Nanobody variants against a Lysobacter glycoside hydrolase

The target was a glycoside hydrolase family 25 protein from Lysobacter, possibly a single domain of it.

Target sequence: MATDGAGEVQGVDVSKYQGTIDFAKIKGAGMTYVFVKATEGITGVDPDYAHNITAAREAGLVVGTYHFYETNDDPSAQFGNFRQHADVKPGDLPPVVDIEVLAKGSRPDLVDDLKSFLAQLEQAYGAKPILYSGVSFANEYLTGFGAYPLWVAEYTSAATPKVPTGWPTWTFWQYSQSGSVAGISGAVDMDRFNGTTAQFDALRIA

Starting nanobody, numbered sequentially rather than by an antibody scheme: QVQLVESGGGLVQPGRSLRLSCAASGYTIKFLYLAWYRQAPGKQRELVASITDDGITNYADSVKGRFTISRDNGKNTVYLQMNSLKPEDTAVYYCNVGRRRYWGQGTQVTVSS

This is the structural model for those sequences.
Amino acid sequence: MATDGAGEVQGVDVSKYQGTIDFAKIKGAGMTYVFVKATEGITGVDPDYAHNITAAREAGLVVGTYHFYETNDDPSAQFGNFRQHADVKPGDLPPVVDIEVLAKGSRPDLVDDLKSFLAQLEQAYGAKPILYSGVSFANEYLTGFGAYPLWVAEYTSAATPKVPTGWPTWTFWQYSQSGSVAGISGAVDMDRFNGTTAQFDALRIA
Amino acid sequence: QVQLVESGGGLVQPGRSLRLSCAASGYTIKFLYLAWYRQAPGKQRELVASITDDGITNYADSVKGRFTISRDNGKNTVYLQMNSLKPEDTAVYYCNVGRRRYWGQGTQVTVSS
């Protein structure tokens, strides 16, 4: 029986930009989970999502589904896009909101909009969504969201990432965008979970 | 709605330098992960250099020590300083923001004696 210690629960995140993926090889390389892009804004749909989410589950990987959030788009319309296309199931990681870009036409109440989006996700899926962001964006706009699990992007050689203001700690860390993993041709984003396997399993949707 | 316009490419001799610029509109780059990619004819587009929102840089092995990525948030512009250019650096160079989400039209760099 393999029992992972802290820092050994690792994964990748993928979208159409990884092309054809062999998820069995990703599993064989020691990855536990994969975050897979589903949707973006009001109308964007990743054309590889349906295949990737199915193939990742079939390979025995724990999956998470993410939405790329557009700050100039209505939050309920974005939720509608996600809800229509995302294939989120019990046993998956909670849905992810990827919020990292400030559009020049952003709606004036970004924080309230994001609260509305997160509430709709939580109501639909029964779990607090994971927030993905960079350090600077999180420090500027996300200081009030520390109750949500944080997936922070910071590509550093340090042992742990910076924790943005308002969070007690990080939950997932995207520590490289230029990783190499069997099963993926070219560069891939590499992720680490902050905790034990038991803590990881406790995040999964009941 | 987001436009990225690369400039600064051209034909140069080996050993010379070029500075590429990418001017962004539609989004402020202050919070963005920024990258330069390149694509030689018949090849896949490959990552050359990246810079995070908090200033951490990464480079492809083939360009380390020769290329420098930088950002000027005030001018909403990202740069690639390319020194000691080699024929194998010949490619169309693209700026990219948002984890491959937004791409410029590209600027040609040709290194030939």

All structures and binding effects described here were computed, and none was measured.

1. Asp53 to Tyr, in the binder's CDR2, came out behind the starting design in the prediction. The aspartate had rested against target Ser136 and hydrogen-bonded to the backbone of Val135 and Ser136. With tyrosine, the binder could not be placed reliably. A bulky ring may have been a poor replacement for a short hydrogen-bond acceptor so close to the target's main chain.

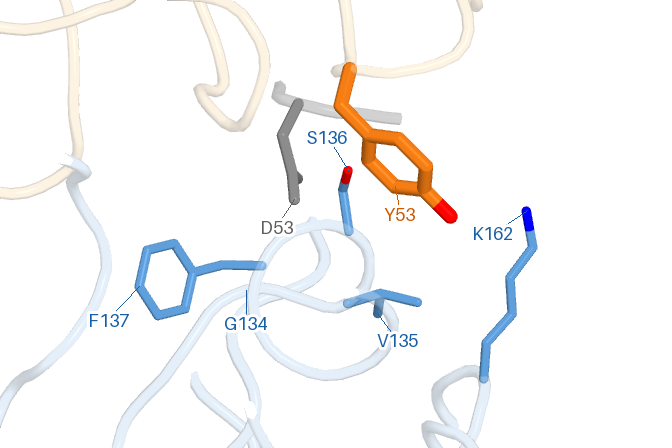
Asp53 to Tyr near target Val135, Ser136 and Phe137, with the old side chain in gray, the new one in orange and target residues in blue. Only one of the repeated predictions is pictured each time, with dashes for its possible hydrogen bonds; some don't hold up in repeat predictions, and the text doesn't count them.

2. Asp54 to His, also in CDR2, left the modelled interaction about as strong as before. Aspartate had formed a salt bridge with target Lys162 but sat near the like charge of Glu154. Histidine gave up the bridge, hydrogen-bonded to Glu154 and lay against both it and Val135. The gains and losses probably cancelled, and the starting design remained the running best.

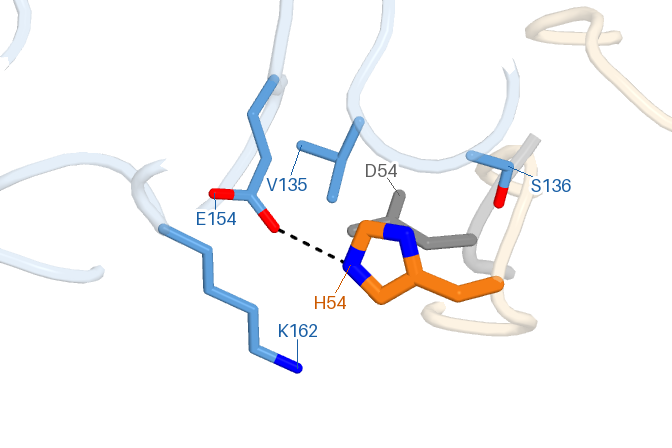
Asp54 to His with target Val135, Glu154 and Lys162.

3. Gly26 to Ser in CDR1, together with Arg101 to Tyr in CDR3, finished level in the prediction. Serine preserved the glycine's backbone hydrogen bond to target Lys104. Arg101 had contacted target Glu40 and Phe68 and formed salt bridges with Glu40 and Glu70, whereas tyrosine lay against Tyr17 and hydrogen-bonded to Gln18 and the Gln177 backbone. Binder Ala24 and Thr28 also gained hydrogen bonds, to target Lys104 and Leu102 respectively. The new contacts apparently only offset the lost ones, and neither substitution was kept.

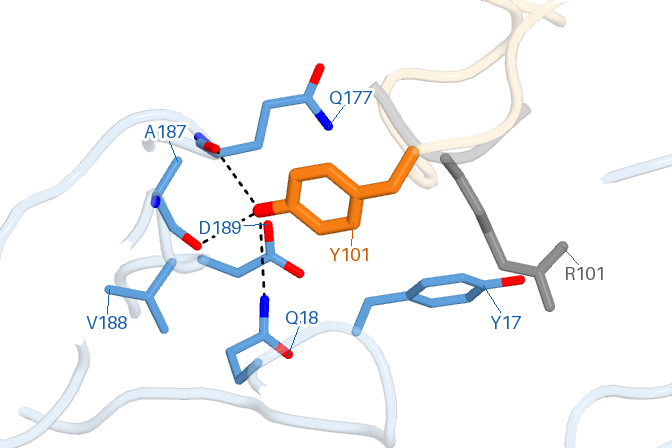
Arg101 to Tyr near target Tyr17, Gln18 and Gln177, with the old binder overlaid on the new pose.

4. With Tyr33 to Asp in CDR1, the modelled interaction got weaker. The tyrosine had leaned on target Tyr155 and Gln177 and hydrogen-bonded to the latter. The variant had no dependable placement, suggesting that the starting design relied on contacts that a short carboxylate could not supply.

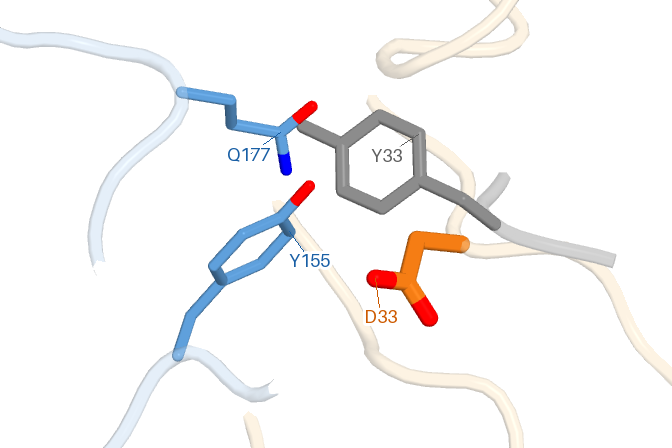
Tyr33 to Asp beside target Tyr155 and Gln177.

5. Thr28 to Val, in CDR1, came out ahead in the prediction and became the running best. Threonine had already touched target Leu102, and valine kept that contact while adding a hydrogen bond between their backbones. Nearby, binder Tyr27 settled against target Glu70, and binder Lys30 formed a salt bridge with target Glu140. Exchanging a hydroxyl for a methyl plausibly suited the nonpolar leucine and helped seat the loop.

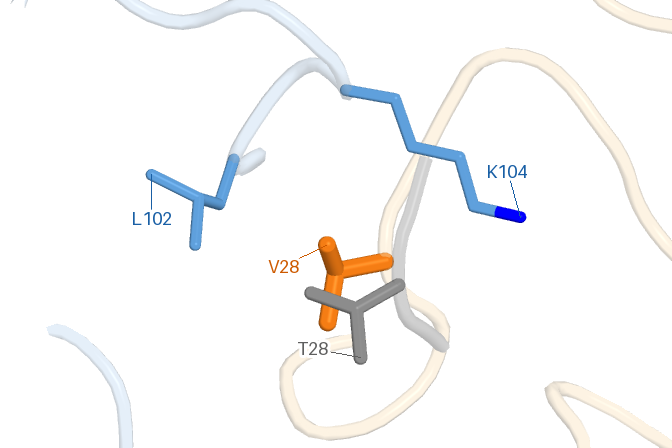
Thr28 to Val with target Leu102 and Lys104.

6. Lys30 to Tyr, in CDR1, fell far behind the running best in the prediction. Lysine had paired with Glu140 on a target helix, and with tyrosine the model found no convincing arrangement of the complex. Loss of the positive charge was a likely cause, although the ring's bulk could also have mattered.

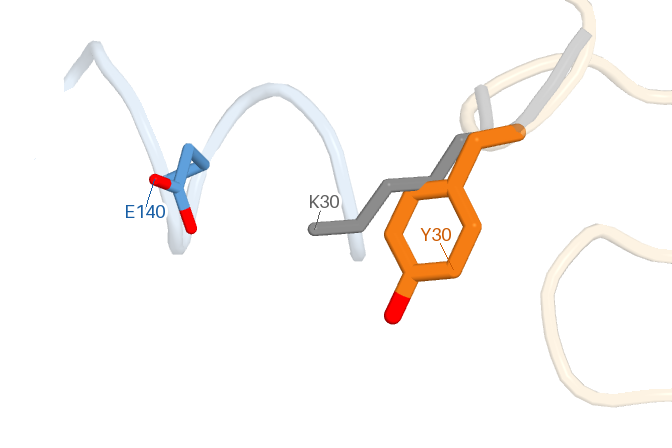
Lys30 to Tyr beside target Glu140.

7. The modelled interaction got stronger with Arg100 to Pro in CDR3, which was carried forward alongside Val28. In the running best, arginine had hydrogen-bonded to the backbone of target Gln177 and formed a salt bridge with Asp189. Proline instead nestled against target Phe68, Glu100 and Val101. Binder Gly98 gained a backbone hydrogen bond to Gln177, and binder Arg99 came to lie against target Glu100.

A compact, rigid ring seemed to suit this partly hydrophobic patch, and may also have steadied the loop. The gain came despite lost contacts between binder Leu32 and target Val101, binder Asp53 and target Val135, and the hydrogen bond from binder Tyr33 to target Gln177.

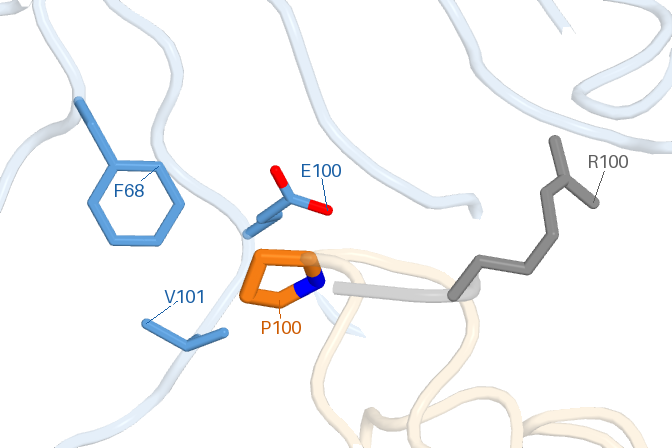
Arg100 to Pro against target Phe68, Glu100 and Val101, with the old binder overlaid on the new pose.

8. Gly26 to Leu and Tyr33 to Asp, both in CDR1, together came out ahead in the prediction, and both entered the running best. Leucine retained the backbone hydrogen bond to target Lys104. Tyr33 had by now only grazed target Gln177, and aspartate made no lasting contact. Binder Ala24, in the framework, gained a backbone hydrogen bond to Lys104, and binder Arg99 met target Tyr155. In CDR2, Asp53 lost some of its contact with target Ser136, and Asp54 lost its salt bridge to target Lys162.

Neither new side chain directly explained the gain, and the credit could not be divided. The substitution that had hurt in variant 4 was probably tolerable now because Tyr33 had little left to contribute.

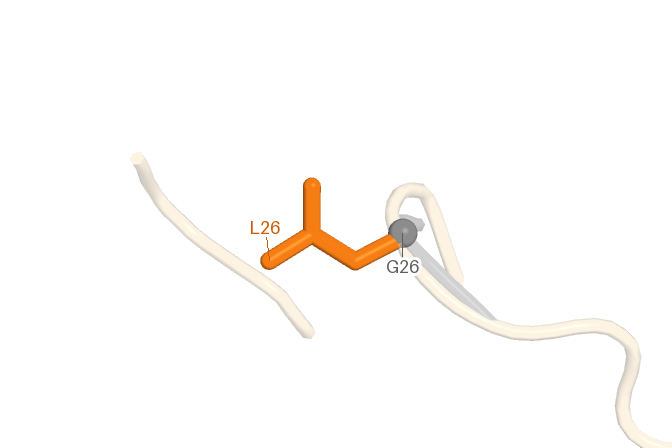
Gly26 to Leu, with no target residue close enough to be drawn.

9. Arg99 to Thr, in CDR3, made the modelled interaction much weaker. Arginine had stretched along target Ala153 and Tyr155 and formed a salt bridge with Glu100, while threonine only brushed Phe68, Glu100 and Val101. Binder Ala24 and Gly98 lost their hydrogen bonds, and binder Pro100 lost touch with target Glu100. New contacts from binder Val28, Leu32 and Arg101 did not compensate. The site appeared to need more reach and charge than threonine offered.

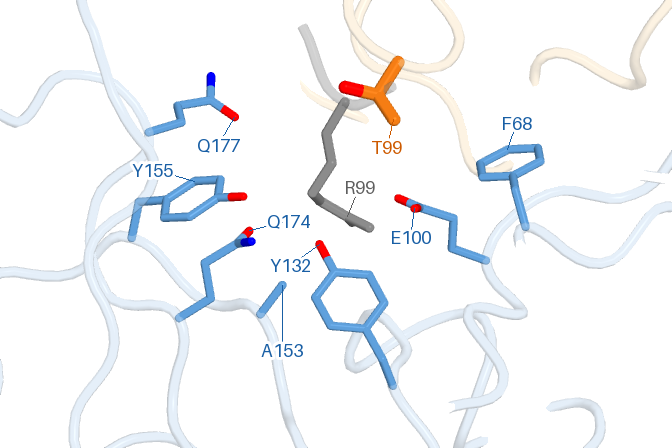
Arg99 to Thr among target Glu100, Ala153 and Tyr155.

10. Gly98 to Asp with Arg99 to Ala, both in CDR3, landed far behind in the prediction. Aspartate still hydrogen-bonded to target Gln177, as the glycine backbone had. Alanine made only glancing contact with target Glu100 and Val101, leaving arginine's salt bridge and its contacts with Ala153 and Tyr155 unreplaced. Given variant 9, removing arginine could have accounted for the drop, but the effect of Asp98 was not isolated.

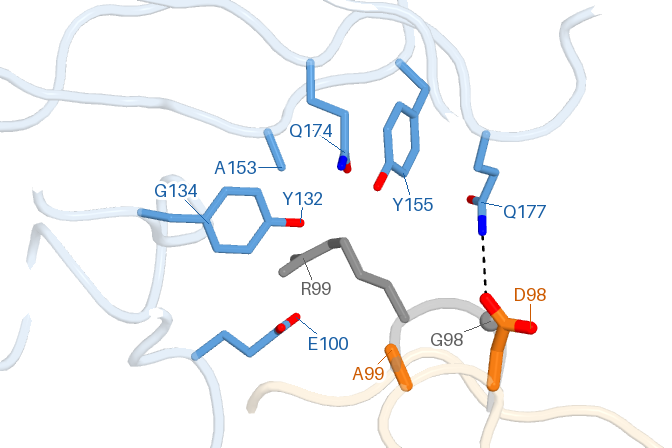
Gly98 to Asp and Arg99 to Ala near target Glu100, Tyr155 and Gln177.

11. Asn58 to Asp, in CDR2, made no appreciable difference to the prediction and was not retained. Neither residue was in sustained contact with the target, so the added charge presumably had little to act on.

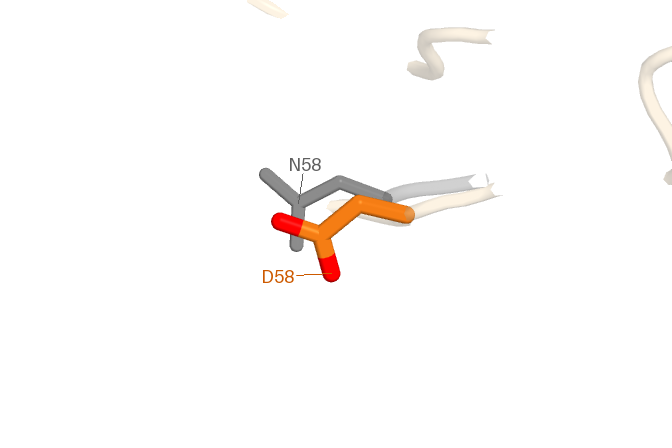
Asn58 to Asp, with no target residue near enough to show.

12. Under Leu26 to Gly in CDR1 and Pro100 to Gly in CDR3, the modelled interaction weakened sharply. Position 26 kept its backbone hydrogen bond to target Lys104, but Gly100 held none of proline's contacts with target Phe68, Glu100 and Val101. Binder Gly98 lost its bond to target Gln177, and binder Arg99 left target Ala153 while gaining hydrogen bonds to Tyr132 and Tyr155. The contacts pointed toward the missing proline, although both glycines could have loosened their loops.

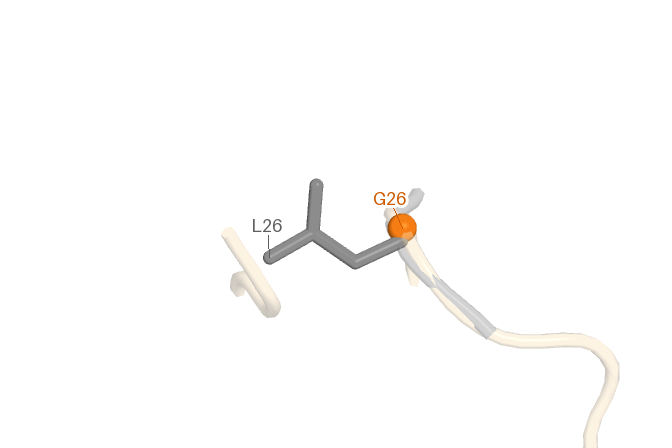
Leu26 to Gly, with no target residue within drawing distance.

13. Val28 to Met, in CDR1, drew level with the running best in the prediction. Methionine preserved both the side-chain contact and the backbone hydrogen bond with target Leu102, and also reached Lys104. Either nonpolar residue seemed adequate, with no evident reward for extra length, so valine stayed.

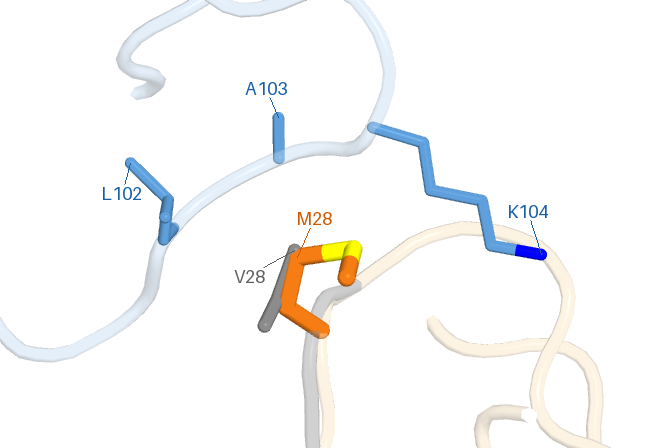
Val28 to Met alongside target Leu102, Ala103 and Lys104.

14. Arg99 to Ser, in CDR3, came out behind in the prediction. Serine hydrogen-bonded to target Glu100 in place of the salt bridge, but did not reproduce the contacts with Ala153 and Tyr155. That hydrogen bond may explain why the loss was smaller than with threonine.

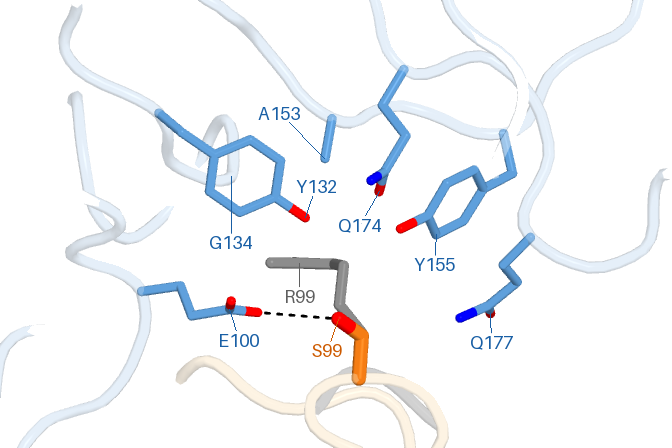
Arg99 to Ser with target Glu100, Ala153 and Tyr155.

15. Tyr27 to Arg, in CDR1, left the modelled interaction far weaker. Tyrosine had hydrogen-bonded to target Glu70 while fitting against Glu70, Val101 and Ala103. Arginine could in principle have paired with the glutamate, but the variant's position on the target was uncertain. The site probably favored a flat ring with a polar tip over a flexible, charged chain.

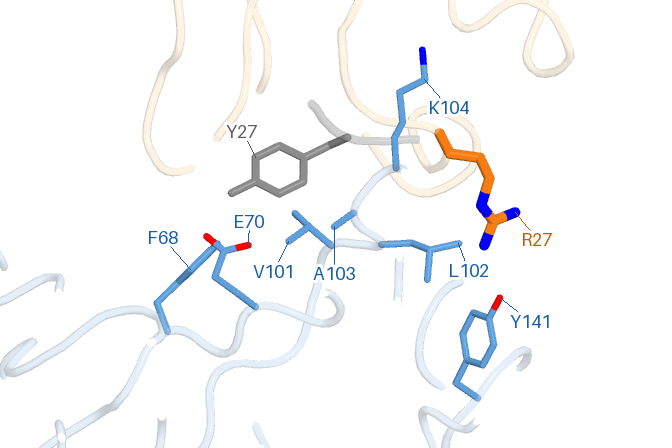
Tyr27 to Arg near target Glu70, Val101 and Ala103, with the variant overlaid on the earlier design's pose.

16. The prediction was essentially unchanged by Phe31 to His in CDR1, and phenylalanine was kept. It had been cradled by target Leu102, Ser136, Phe137, Glu140 and Tyr141. Histidine lost Leu102 and Tyr141, stayed against the others and hydrogen-bonded to Ser136 and Glu140. Polar bonding apparently made up for the reduced hydrophobic contact.

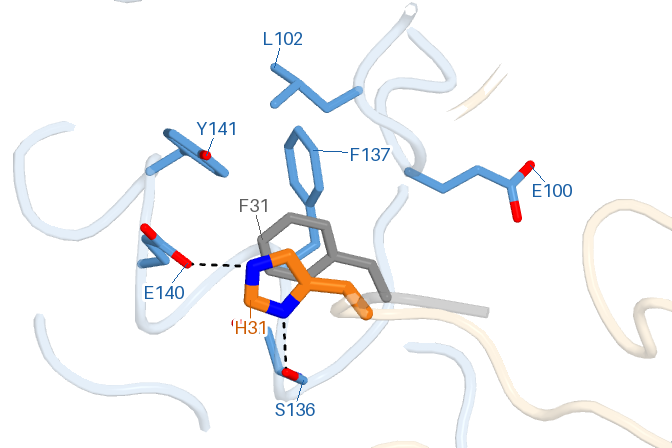
Phe31 to His among target Leu102, Ser136, Phe137, Glu140 and Tyr141.

17. Arg99 to Lys combined with Arg101 to Glu, both in CDR3, trailed by a wide margin in the prediction. Lysine touched target Glu100 and Tyr132, hydrogen-bonded to Tyr132 and formed a salt bridge with Asp189, but lacked arginine's bridge to Glu100 and its contacts with Ala153 and Tyr155. Arg101 had only skimmed target Gln177, and glutamate found no steady partner. Binder Ala24 also lost its bond to target Lys104. Lysine's different fit, a new negative charge near an acidic surface, or both could have been responsible.

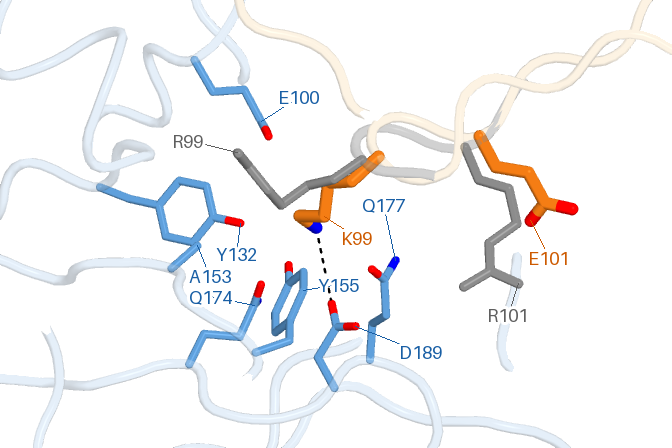
Arg99 to Lys and Arg101 to Glu with target Glu100, Tyr132, Tyr155 and Asp189.

The overall best was variant 8, carrying Gly26 to Leu, Thr28 to Val, Tyr33 to Asp and Arg100 to Pro. It came out far ahead of the starting design in the prediction, with a confidently modelled interface.

Final sequence: QVQLVESGGGLVQPGRSLRLSCAASLYVIKFLDLAWYRQAPGKQRELVASITDDGITNYADSVKGRFTISRDNGKNTVYLQMNSLKPEDTAVYYCNVGRPRYWGQGTQVTVSS

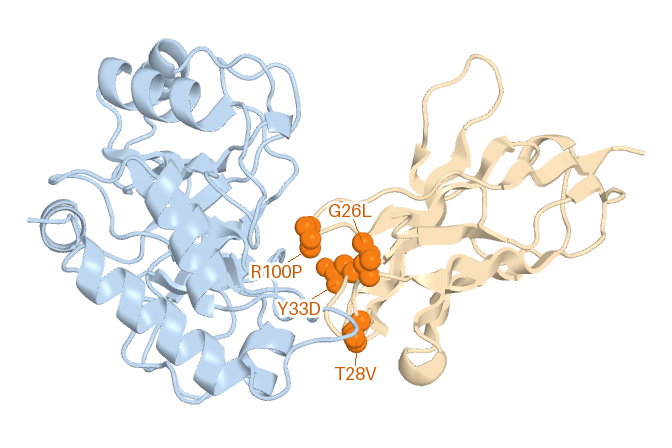
The whole final complex, with the target in pale blue, the binder in pale orange and side chains that differ from the start as orange spheres.

Against this target, the predictions favored an interface carried mainly by CDR1 and CDR3. In CDR1, they favored tyrosine at 27 against target Glu70, Val101 and Ala103, a nonpolar residue at 28 beside Leu102, and lysine at 30 opposite Glu140. Either phenylalanine or histidine at 31 suited the surface around target Phe137. Binder positions 24 and 26 held target Lys104 through their backbones.

In CDR3, the predictions favored arginine at 99, bridging to target Glu100 and lying along Ala153 and Tyr155, followed by proline at 100 against target Phe68 and Val101. The backbone of binder Gly98 held target Gln177. CDR2 contributed a hydrogen bond from Asp53 to target Ser136, while binder positions 54 and 58 tolerated the substitutions tried.

The predictions argued against short side chains at binder position 99, arginine at 27 and tyrosine at 30 or 53. Less certainly, because they came in paired substitutions, they disfavored glycine at 100 and glutamate at 101. They also argued against removing binder Tyr33 while it still engaged target Tyr155 and Gln177.